Researcher: The target is a TipAS antibiotic-recognition domain-containing protein from Calidithermus, possibly just one domain of it: MKPLDELFREAGEAHHRAFAHAGGDDPQWPRWYAEYLHPRLQAYARRPLGREELAEWLARMGREVQGPGWPAQYARRFSEEYGRE

The starting antibody Fv, numbered sequentially along each chain, is: VH: EVQLQESGPSLVKPSQTLSLTCSVTGDSINSRFWSWIRKFPGNKLEYMGYISGPGGTNYHPSLKSRISITRDTSKNQYYLQLNSVTTEDTATYYCARSSPIYWGQGTSVTVSS VL: DIVLTQSPATLSVTPGDSVSLSCRASQSVKKFLHWYQQKSHESPRLLIKYASQSLSGIPSRFSGSGSGTDFTLSINSVETEDFGMYFCQQSESGMRTFGGGTKLEIK

Predicted complex (target, then binder):
């Protein structure tokens, strides 16, 4: 099972590829990330996660987190809020 | 219509930190890519770095040890800090939205004793 | 780091001439190459995106071609308002870079 911070970094890379023709611009990026991550995050969560809940969590993370270490910060916060014991 | 406006000091002494603000109207900075770009005397452009929707930043390798780009989404502003400046940092500084790029008008910064 | 090399550094022409400006990338940037114009005392202006895509409001005398490593901006019948700096910029990698620029000046 890959490290959770790698999964968030991969989501960012996949998003850049999917939106290359828009220069990476996506006003709805939390929804897109949620669709990408939803099937991939279930094994890391103590309970099933809905797409809408994940999108709302991602939007909040975008307001609170910044810097080159954002994938590790997302991973830490996801584990704190949703992680298995 | 999106508008970007740079603000900050026009004169900074060597070894100090250059701090600039980009104020954005007509679009939200919590998505897309928001950049700092500078133009040196002699008409050379340097892409300094950006901050993106998730909050991720990416910096030019030559600046990586001295640059910080941050934002305050509640004010719809993002910022440049450039530490330990020298006279070689004298330039016109632009904020810009990603590609295609909307540009601010630019602010001239001189680094001098 | 992807290096963009623009040539010539300076191009002196008479209004009415047609010219080509070159941008070469150190590795493939596919079609993710953009052209900007910057006149004295103005911010850069996007002319051509993704190697060859025109934009609303840009005169049709500007066109772009190329892919991979070799790109050209063509100006058919240069007008007096066209003099200034021209830059290419790539967005293929996460770190975007500019070329060194070509100055288009009156002969």

Modeller: Every structure and outcome here comes from computation, with nothing measured in an assay.

Researcher: What is the expected affinity change for the heavy T57L variant?

Modeller: A large decrease. Heavy Thr57, in CDR-H2, rests against the target's loop residue Gly67, whereas leucine meets Pro68 instead. Heavy Thr70 loses target Gln66, and hydrogen bonds to target Asp25 and Ala20 disappear, so the longer side chain may disturb the fit well beyond its own site. The starting sequence remains the working design.

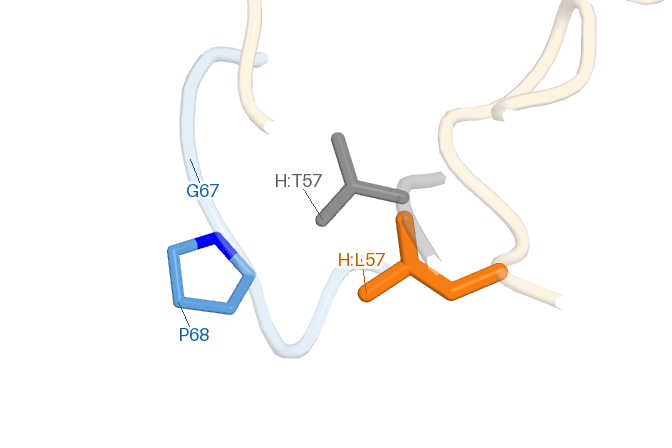
Heavy T57L beside target Gly67 and Pro68, with the old side chain gray, the new one orange and target residues blue. Dashes in these pictures mark polar contacts in a single prediction; the description keeps to bonds found in a majority of the models.

Researcher: Is predicted binding gained or reduced with heavy S31F/I51S/G56H?

Modeller: Greatly reduced. Heavy Phe31 adds target Trp29 to the serine's Pro27 contact, heavy His56 reaches target Gly12, Glu13 and Trp70, and heavy 51 gives up a faint touch on Gln66. But the pose shifts, and CDR-H2 loses backbone hydrogen bonds to target Tyr74 and Gly67. No single edit can be blamed, and none is kept.

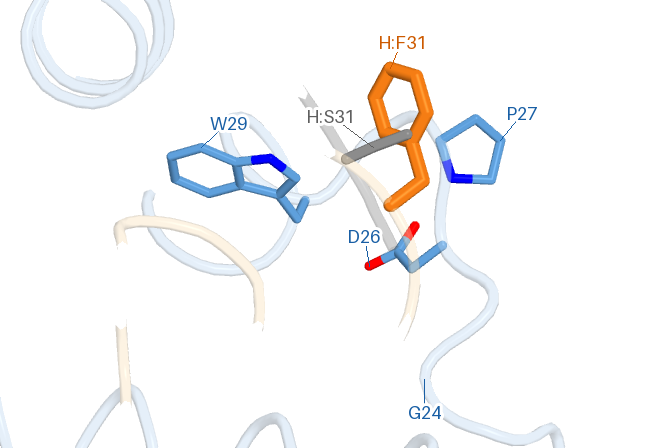
Heavy S31F with target Asp26, Pro27 and Trp29.

Researcher: Would the heavy S99L variant bind weaker than the working design, or stronger?

Modeller: Stronger, by prediction, and it becomes the working design. The contacts don't explain why. Serine and leucine at this CDR-H3 position both just graze target Gly23, and the only other change is that heavy Phe33 leaves target His16.

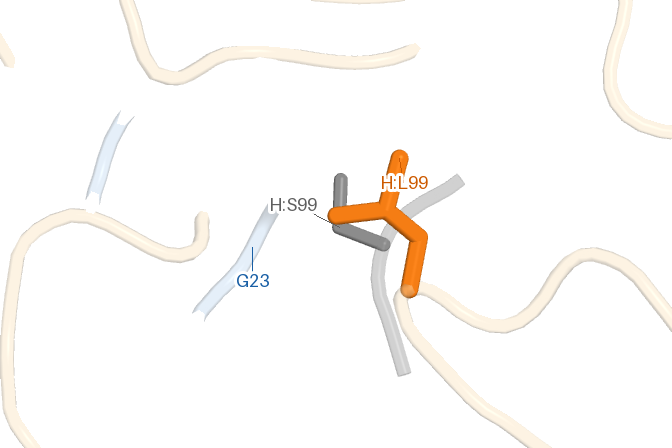
Heavy S99L near target Gly23.

Researcher: How does heavy R32S/G55E/T57V alter the modelled interaction?

Modeller: It is greatly diminished, and the variant is dropped. No reliable complex emerges, so only the old contacts can be read. Heavy Arg32 forms a salt bridge with target Asp25, which serine cannot replace, while heavy Gly55 and Thr57 both lie against target Gly67. Any of the edits could be responsible.

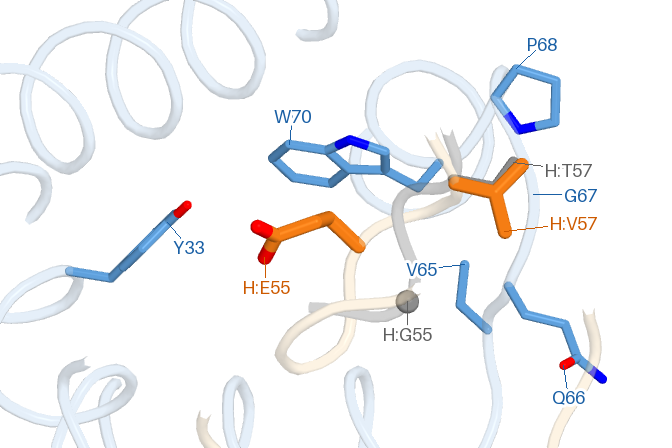
Heavy G55E/T57V near target Gln66, Gly67 and Pro68, with the variant laid onto the earlier design's pose.

Researcher: What does heavy G56Y do to predicted affinity?

Modeller: It leaves it about the same. Heavy Gly56 only brushes target Gly67 and Trp70, while tyrosine lies across Gly12, Glu13, His16 and Trp70 and hydrogen-bonds to Glu13. The pose shifts, however, costing heavy Ser31 its contact with target Pro27 and breaking backbone hydrogen bonds to Gly67 and Gln66. Gains and losses seem to cancel, and the working design stands.

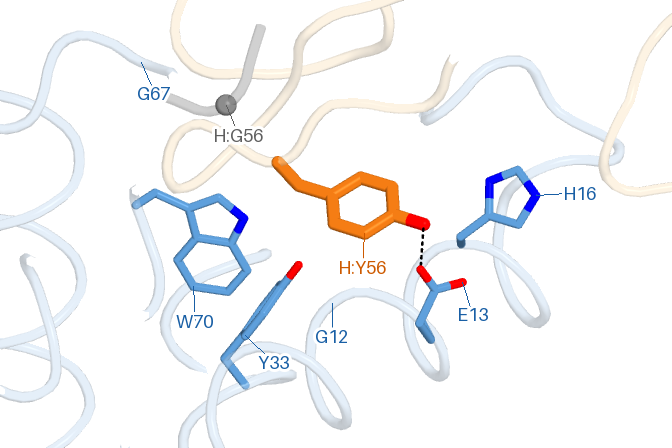
Heavy G56Y with target Gly12, Glu13, His16 and Trp70.

Researcher: Is the heavy G55N variant expected to bind less or more tightly than the working design?

Modeller: Much less tightly, so the glycine stays. Heavy Gly55 has a backbone hydrogen bond with target Gly67. Asparagine instead bonds to target Val65 and Trp70, but the pose moves, heavy Pro54 loses its bond to Tyr74, and heavy framework residue Arg71 loses its bonds to Gly62 and Gln66. This spot probably has little room for a side chain.

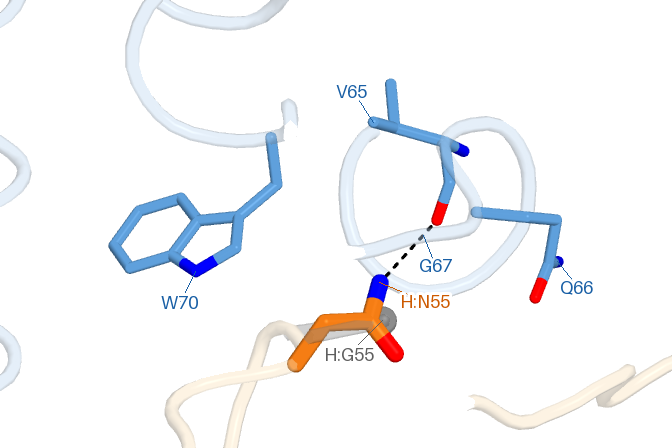
Heavy G55N among target Val65, Gln66, Gly67 and Trp70.

Researcher: What affinity change is expected for heavy G56Y with light F32Y/R96Y?

Modeller: An increase, and all three edits enter the working design. Heavy Tyr56 again covers target Gly12, Glu13, His16 and Trp70. Light 32 moves from target Ala20 to His21, and light Tyr96 replaces the arginine's bond to the Gly23 backbone with one to Ala20, which it also leans against. In the shifted pose, heavy Tyr50 bonds to target His16. Since G56Y alone is neutral, the light edits seem to matter, perhaps in concert with it.

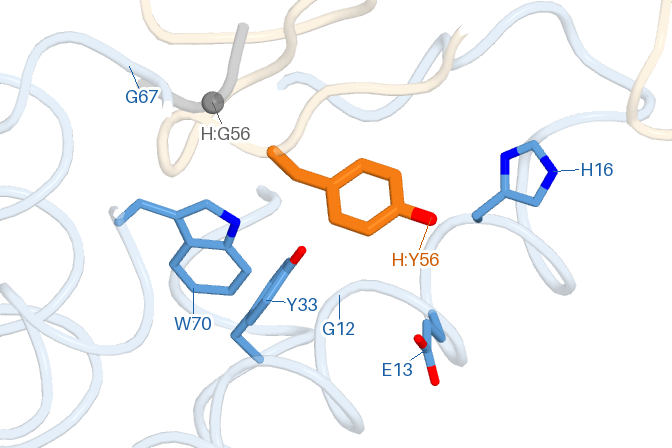
Heavy G56Y against target Gly12, Glu13, His16 and Trp70.

Researcher: Is computed binding gained or reduced with light G94F?

Modeller: Reduced, so the working design is unchanged. Light Gly94, in CDR-L3, only skims target His16 and Ala20. Phenylalanine makes proper contact with His16 and nothing else is lost, so the contacts don't account for the decline.

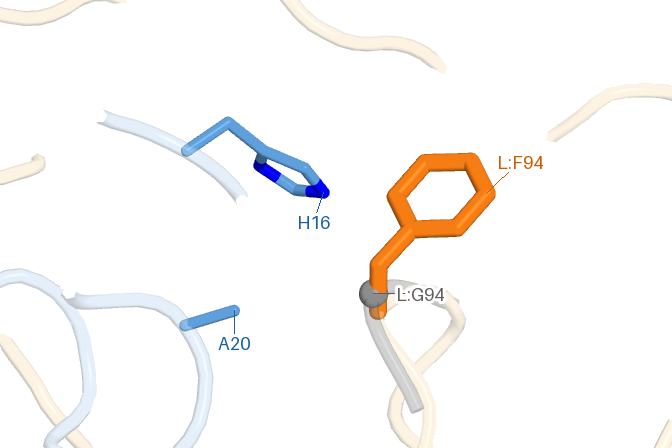
Light G94F beside target His16 and Ala20.

Researcher: Would heavy F33Q/Y56V/S98I with light Y96R be weaker or stronger?

Modeller: Much weaker, the prediction says, and it is set aside. Heavy Gln33 bonds to the target's Gly23 backbone but gives up Ala20, and heavy Val56 keeps only Trp70 of the tyrosine's patch. Heavy Ile98 reaches target Asp25, and light Arg96 returns from Ala20 to Gly23. Removing three aromatic rings plausibly leaves too much surface uncovered, though their effects can't be separated.

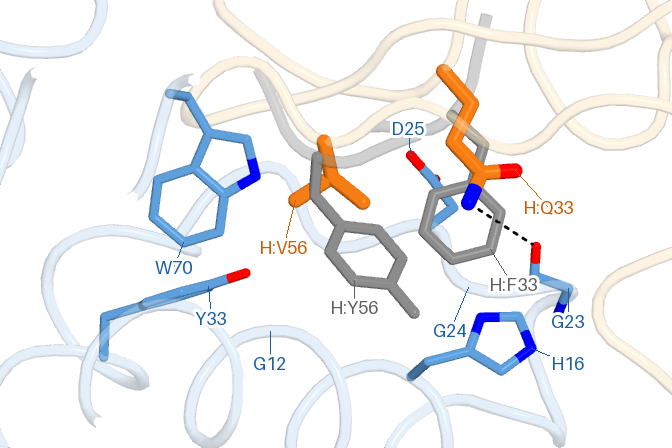
Heavy F33Q/Y56V with target His16, Gly23, Gly24 and Trp70.

Researcher: How does heavy P54L/S98Y with light Y32H/G94L alter the modelled interaction?

Modeller: It is sharply diminished, with no dependable pose, and nothing is carried forward. In the working design, heavy Pro54 nestles among target Trp29, Tyr33, Trp70 and Tyr74, and light Tyr32 meets His21. Heavy Ser98 and light Gly94 hardly reach the target. Disturbing the proline's aromatic pocket is a reasonable suspicion, but unproven.

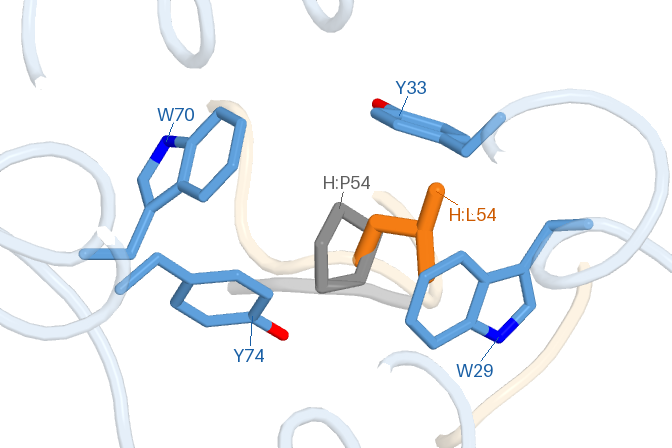
Heavy P54L among target Trp29, Tyr33, Trp70 and Tyr74, with the variant laid onto the earlier design's pose.

Researcher: What does heavy I29V/F33G/N58Y with light G94F do to predicted affinity?

Modeller: It raises it, and this becomes the working design. Heavy 33 trades the phenylalanine's contacts with target Ala20, Gly23 and Gly24 for a backbone-to-backbone hydrogen bond with Gly24. Heavy Tyr58 settles against target His16, and light Phe94 against His16 and Ala20. Heavy 29 has no stable target contact either way, while heavy Arg32 and Ser98 regain contacts with target Asp25.

G94F is unfavorable alone, so its setting appears to matter. Removing the heavy Phe33 ring may let the target's loop sit closer, but no edit can take the credit individually.

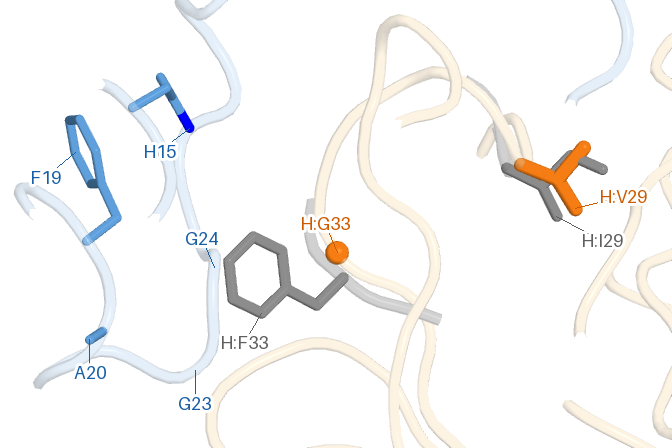
Heavy F33G/I29V with target Ala20, Gly23 and Gly24.

Researcher: Should heavy S31N/G55M/L99N with light Y96H bind less or more tightly?

Modeller: Far less tightly, as modelled, so it is discarded. Heavy 31 stays marginal, heavy Met55 presses against target Gln66, Gly67 and Trp70, and heavy Asn99 adds Asp25 to the leucine's Ala22 contact. Light His96 keeps the bond to target Ala20 but loses the tyrosine's close fit there and at Gly23. Backbone bonds to Gly24 and Val65 also go. Crowding at heavy 55 would fit the G55N result, although the other edits may contribute.

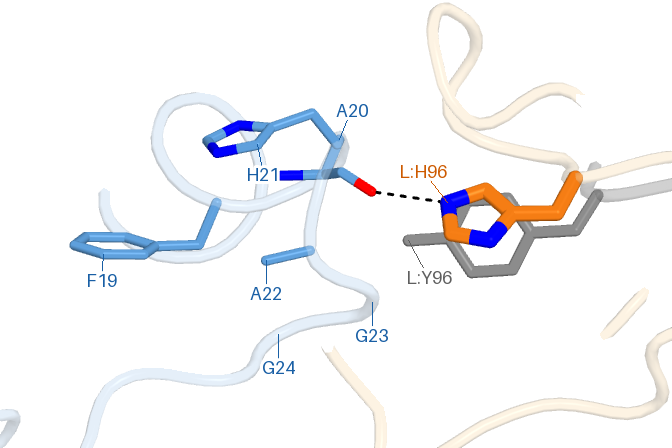
Light Y96H beside target Ala20, His21 and Gly23.

Researcher: What is the expected affinity change for heavy G53Q?

Modeller: A large decrease, and the glycine is retained. Heavy Gly53 sits lightly by target Trp29 and Gly62. Glutamine reaches Trp29 and bonds to the Asp26 backbone, apparently by displacing CDR-H1: heavy Asn30 and Gly33 lose their bonds to target Trp29 and Gly24, and heavy Arg32 fits less closely against Asp25.

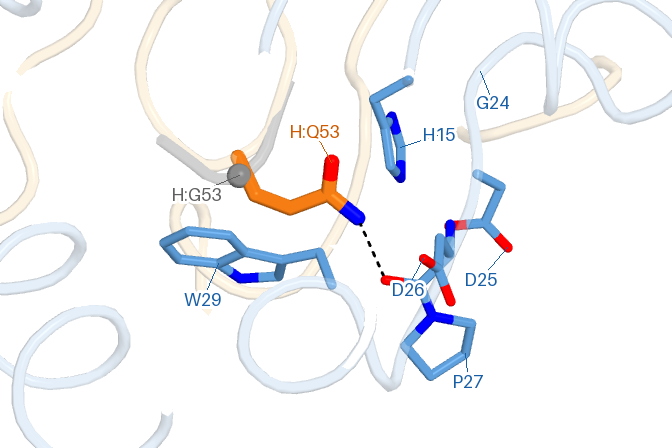
Heavy G53Q with target Gly24, Asp25, Asp26 and Trp29.

Researcher: Is predicted binding gained or reduced with heavy N30V/Y56F and light Y50L?

Modeller: Reduced, and the working design stays. Heavy Val30 and Phe56 preserve their predecessors' contacts, but light Leu50 has no hydroxyl to bond with the target's His21 backbone and loses steady contact. That is the clearest local loss, though bonds to target Gly24 and Gly62 vanish too, and the cause isn't isolated.

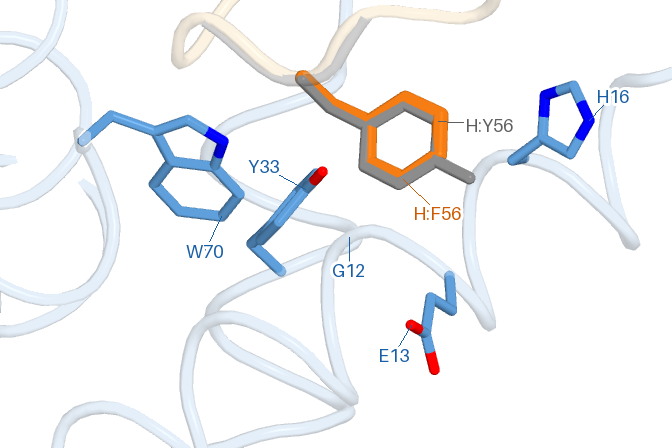
Heavy Y56F against target Gly12, Glu13, His16 and Trp70.

Researcher: Would the heavy P54K variant bind weaker or stronger?

Modeller: Much weaker, by prediction, with no trustworthy pose, so the proline stays. Heavy Pro54 fills the pocket of target Trp29, Tyr33, Trp70 and Tyr74, with a backbone bond to Tyr74. A long, charged lysine probably suits that enclosure poorly, and it also removes proline's restraint on the loop.

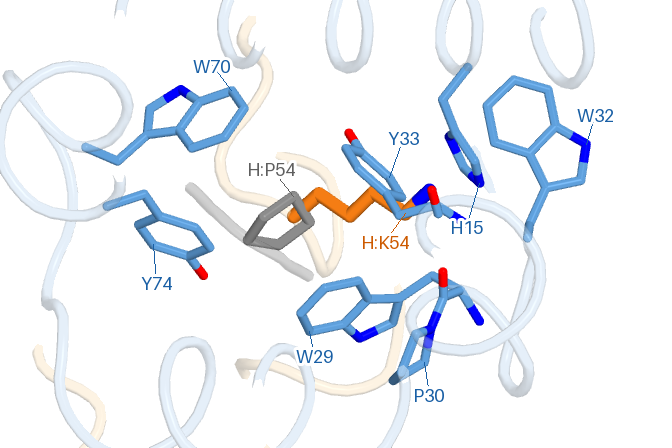
Heavy P54K among target Trp29, Tyr33, Trp70 and Tyr74, with the variant laid onto the earlier design's pose.

Researcher: How does heavy G33Y/P54I with light Y32G alter the modelled interaction?

Modeller: It is diminished, and these edits aren't kept. Heavy Ile54 retains the proline's aromatic neighbors and its bond to target Tyr74. Heavy Tyr33 exchanges the Gly24 backbone bond for bonds to target His15 and contacts with Phe19, Gly23 and Gly24. Light Gly32 loses target His21, while heavy Ser98 and Leu99 let go of Asp25 and Ala22. A looser hold on that target loop may explain the decline.

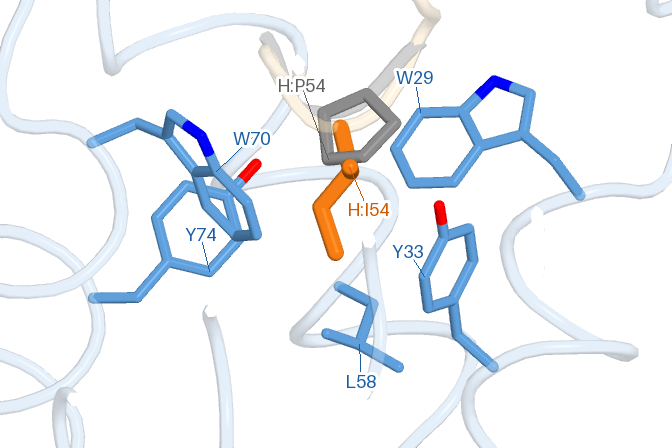
Heavy P54I among target Trp29, Tyr33, Trp70 and Tyr74.

Researcher: Which design is best overall?

Modeller: The one carrying heavy I29V/F33G/G56Y/N58Y/S99L and light F32Y/G94F/R96Y. It has a confidently modelled interface and is predicted to bind far better than the start: VH: EVQLQESGPSLVKPSQTLSLTCSVTGDSVNSRGWSWIRKFPGNKLEYMGYISGPGYTYYHPSLKSRISITRDTSKNQYYLQLNSVTTEDTATYYCARSLPIYWGQGTSVTVSS VL: DIVLTQSPATLSVTPGDSVSLSCRASQSVKKYLHWYQQKSHESPRLLIKYASQSLSGIPSRFSGSGSGTDFTLSINSVETEDFGMYFCQQSESFMYTFGGGTKLEIK

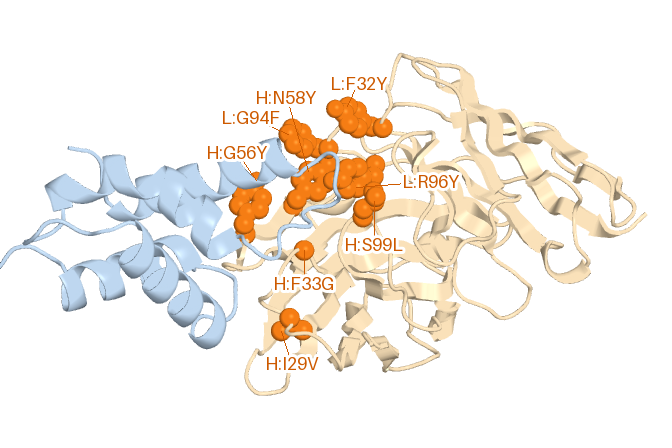
The whole final complex, with the target pale blue, the binder pale orange and side chains that differ from the start as orange spheres.

Researcher: What does this target want from a binder?

Modeller: The predictions favor a compact, nonpolar residue at heavy 54, best of all proline, in the pocket of target Trp29, Tyr33, Trp70 and Tyr74, flanked by glycines at heavy 53 and 55. They favor aromatics around the target's His16 helix, at heavy 50, 56 and 58 and light 94, though the rings at 56 and 94 appear in improved designs only alongside other edits.

Along the target's loop from Ala20 to Asp25, the favored arrangement has tyrosines at light 32, 50 and 96, leucine at heavy 99 and glycine at heavy 33, with heavy Arg32 and Ser98 holding Asp25. Heavy Asn30 and framework residues Thr70, Arg71 and Thr73 secure the target's stretch from Gly62 to Pro68.

The predictions argue against side chains at heavy 53 or 55, lysine at heavy 54 and leucine at heavy 57, and against new contacts that come at the cost of the surrounding hydrogen bonds.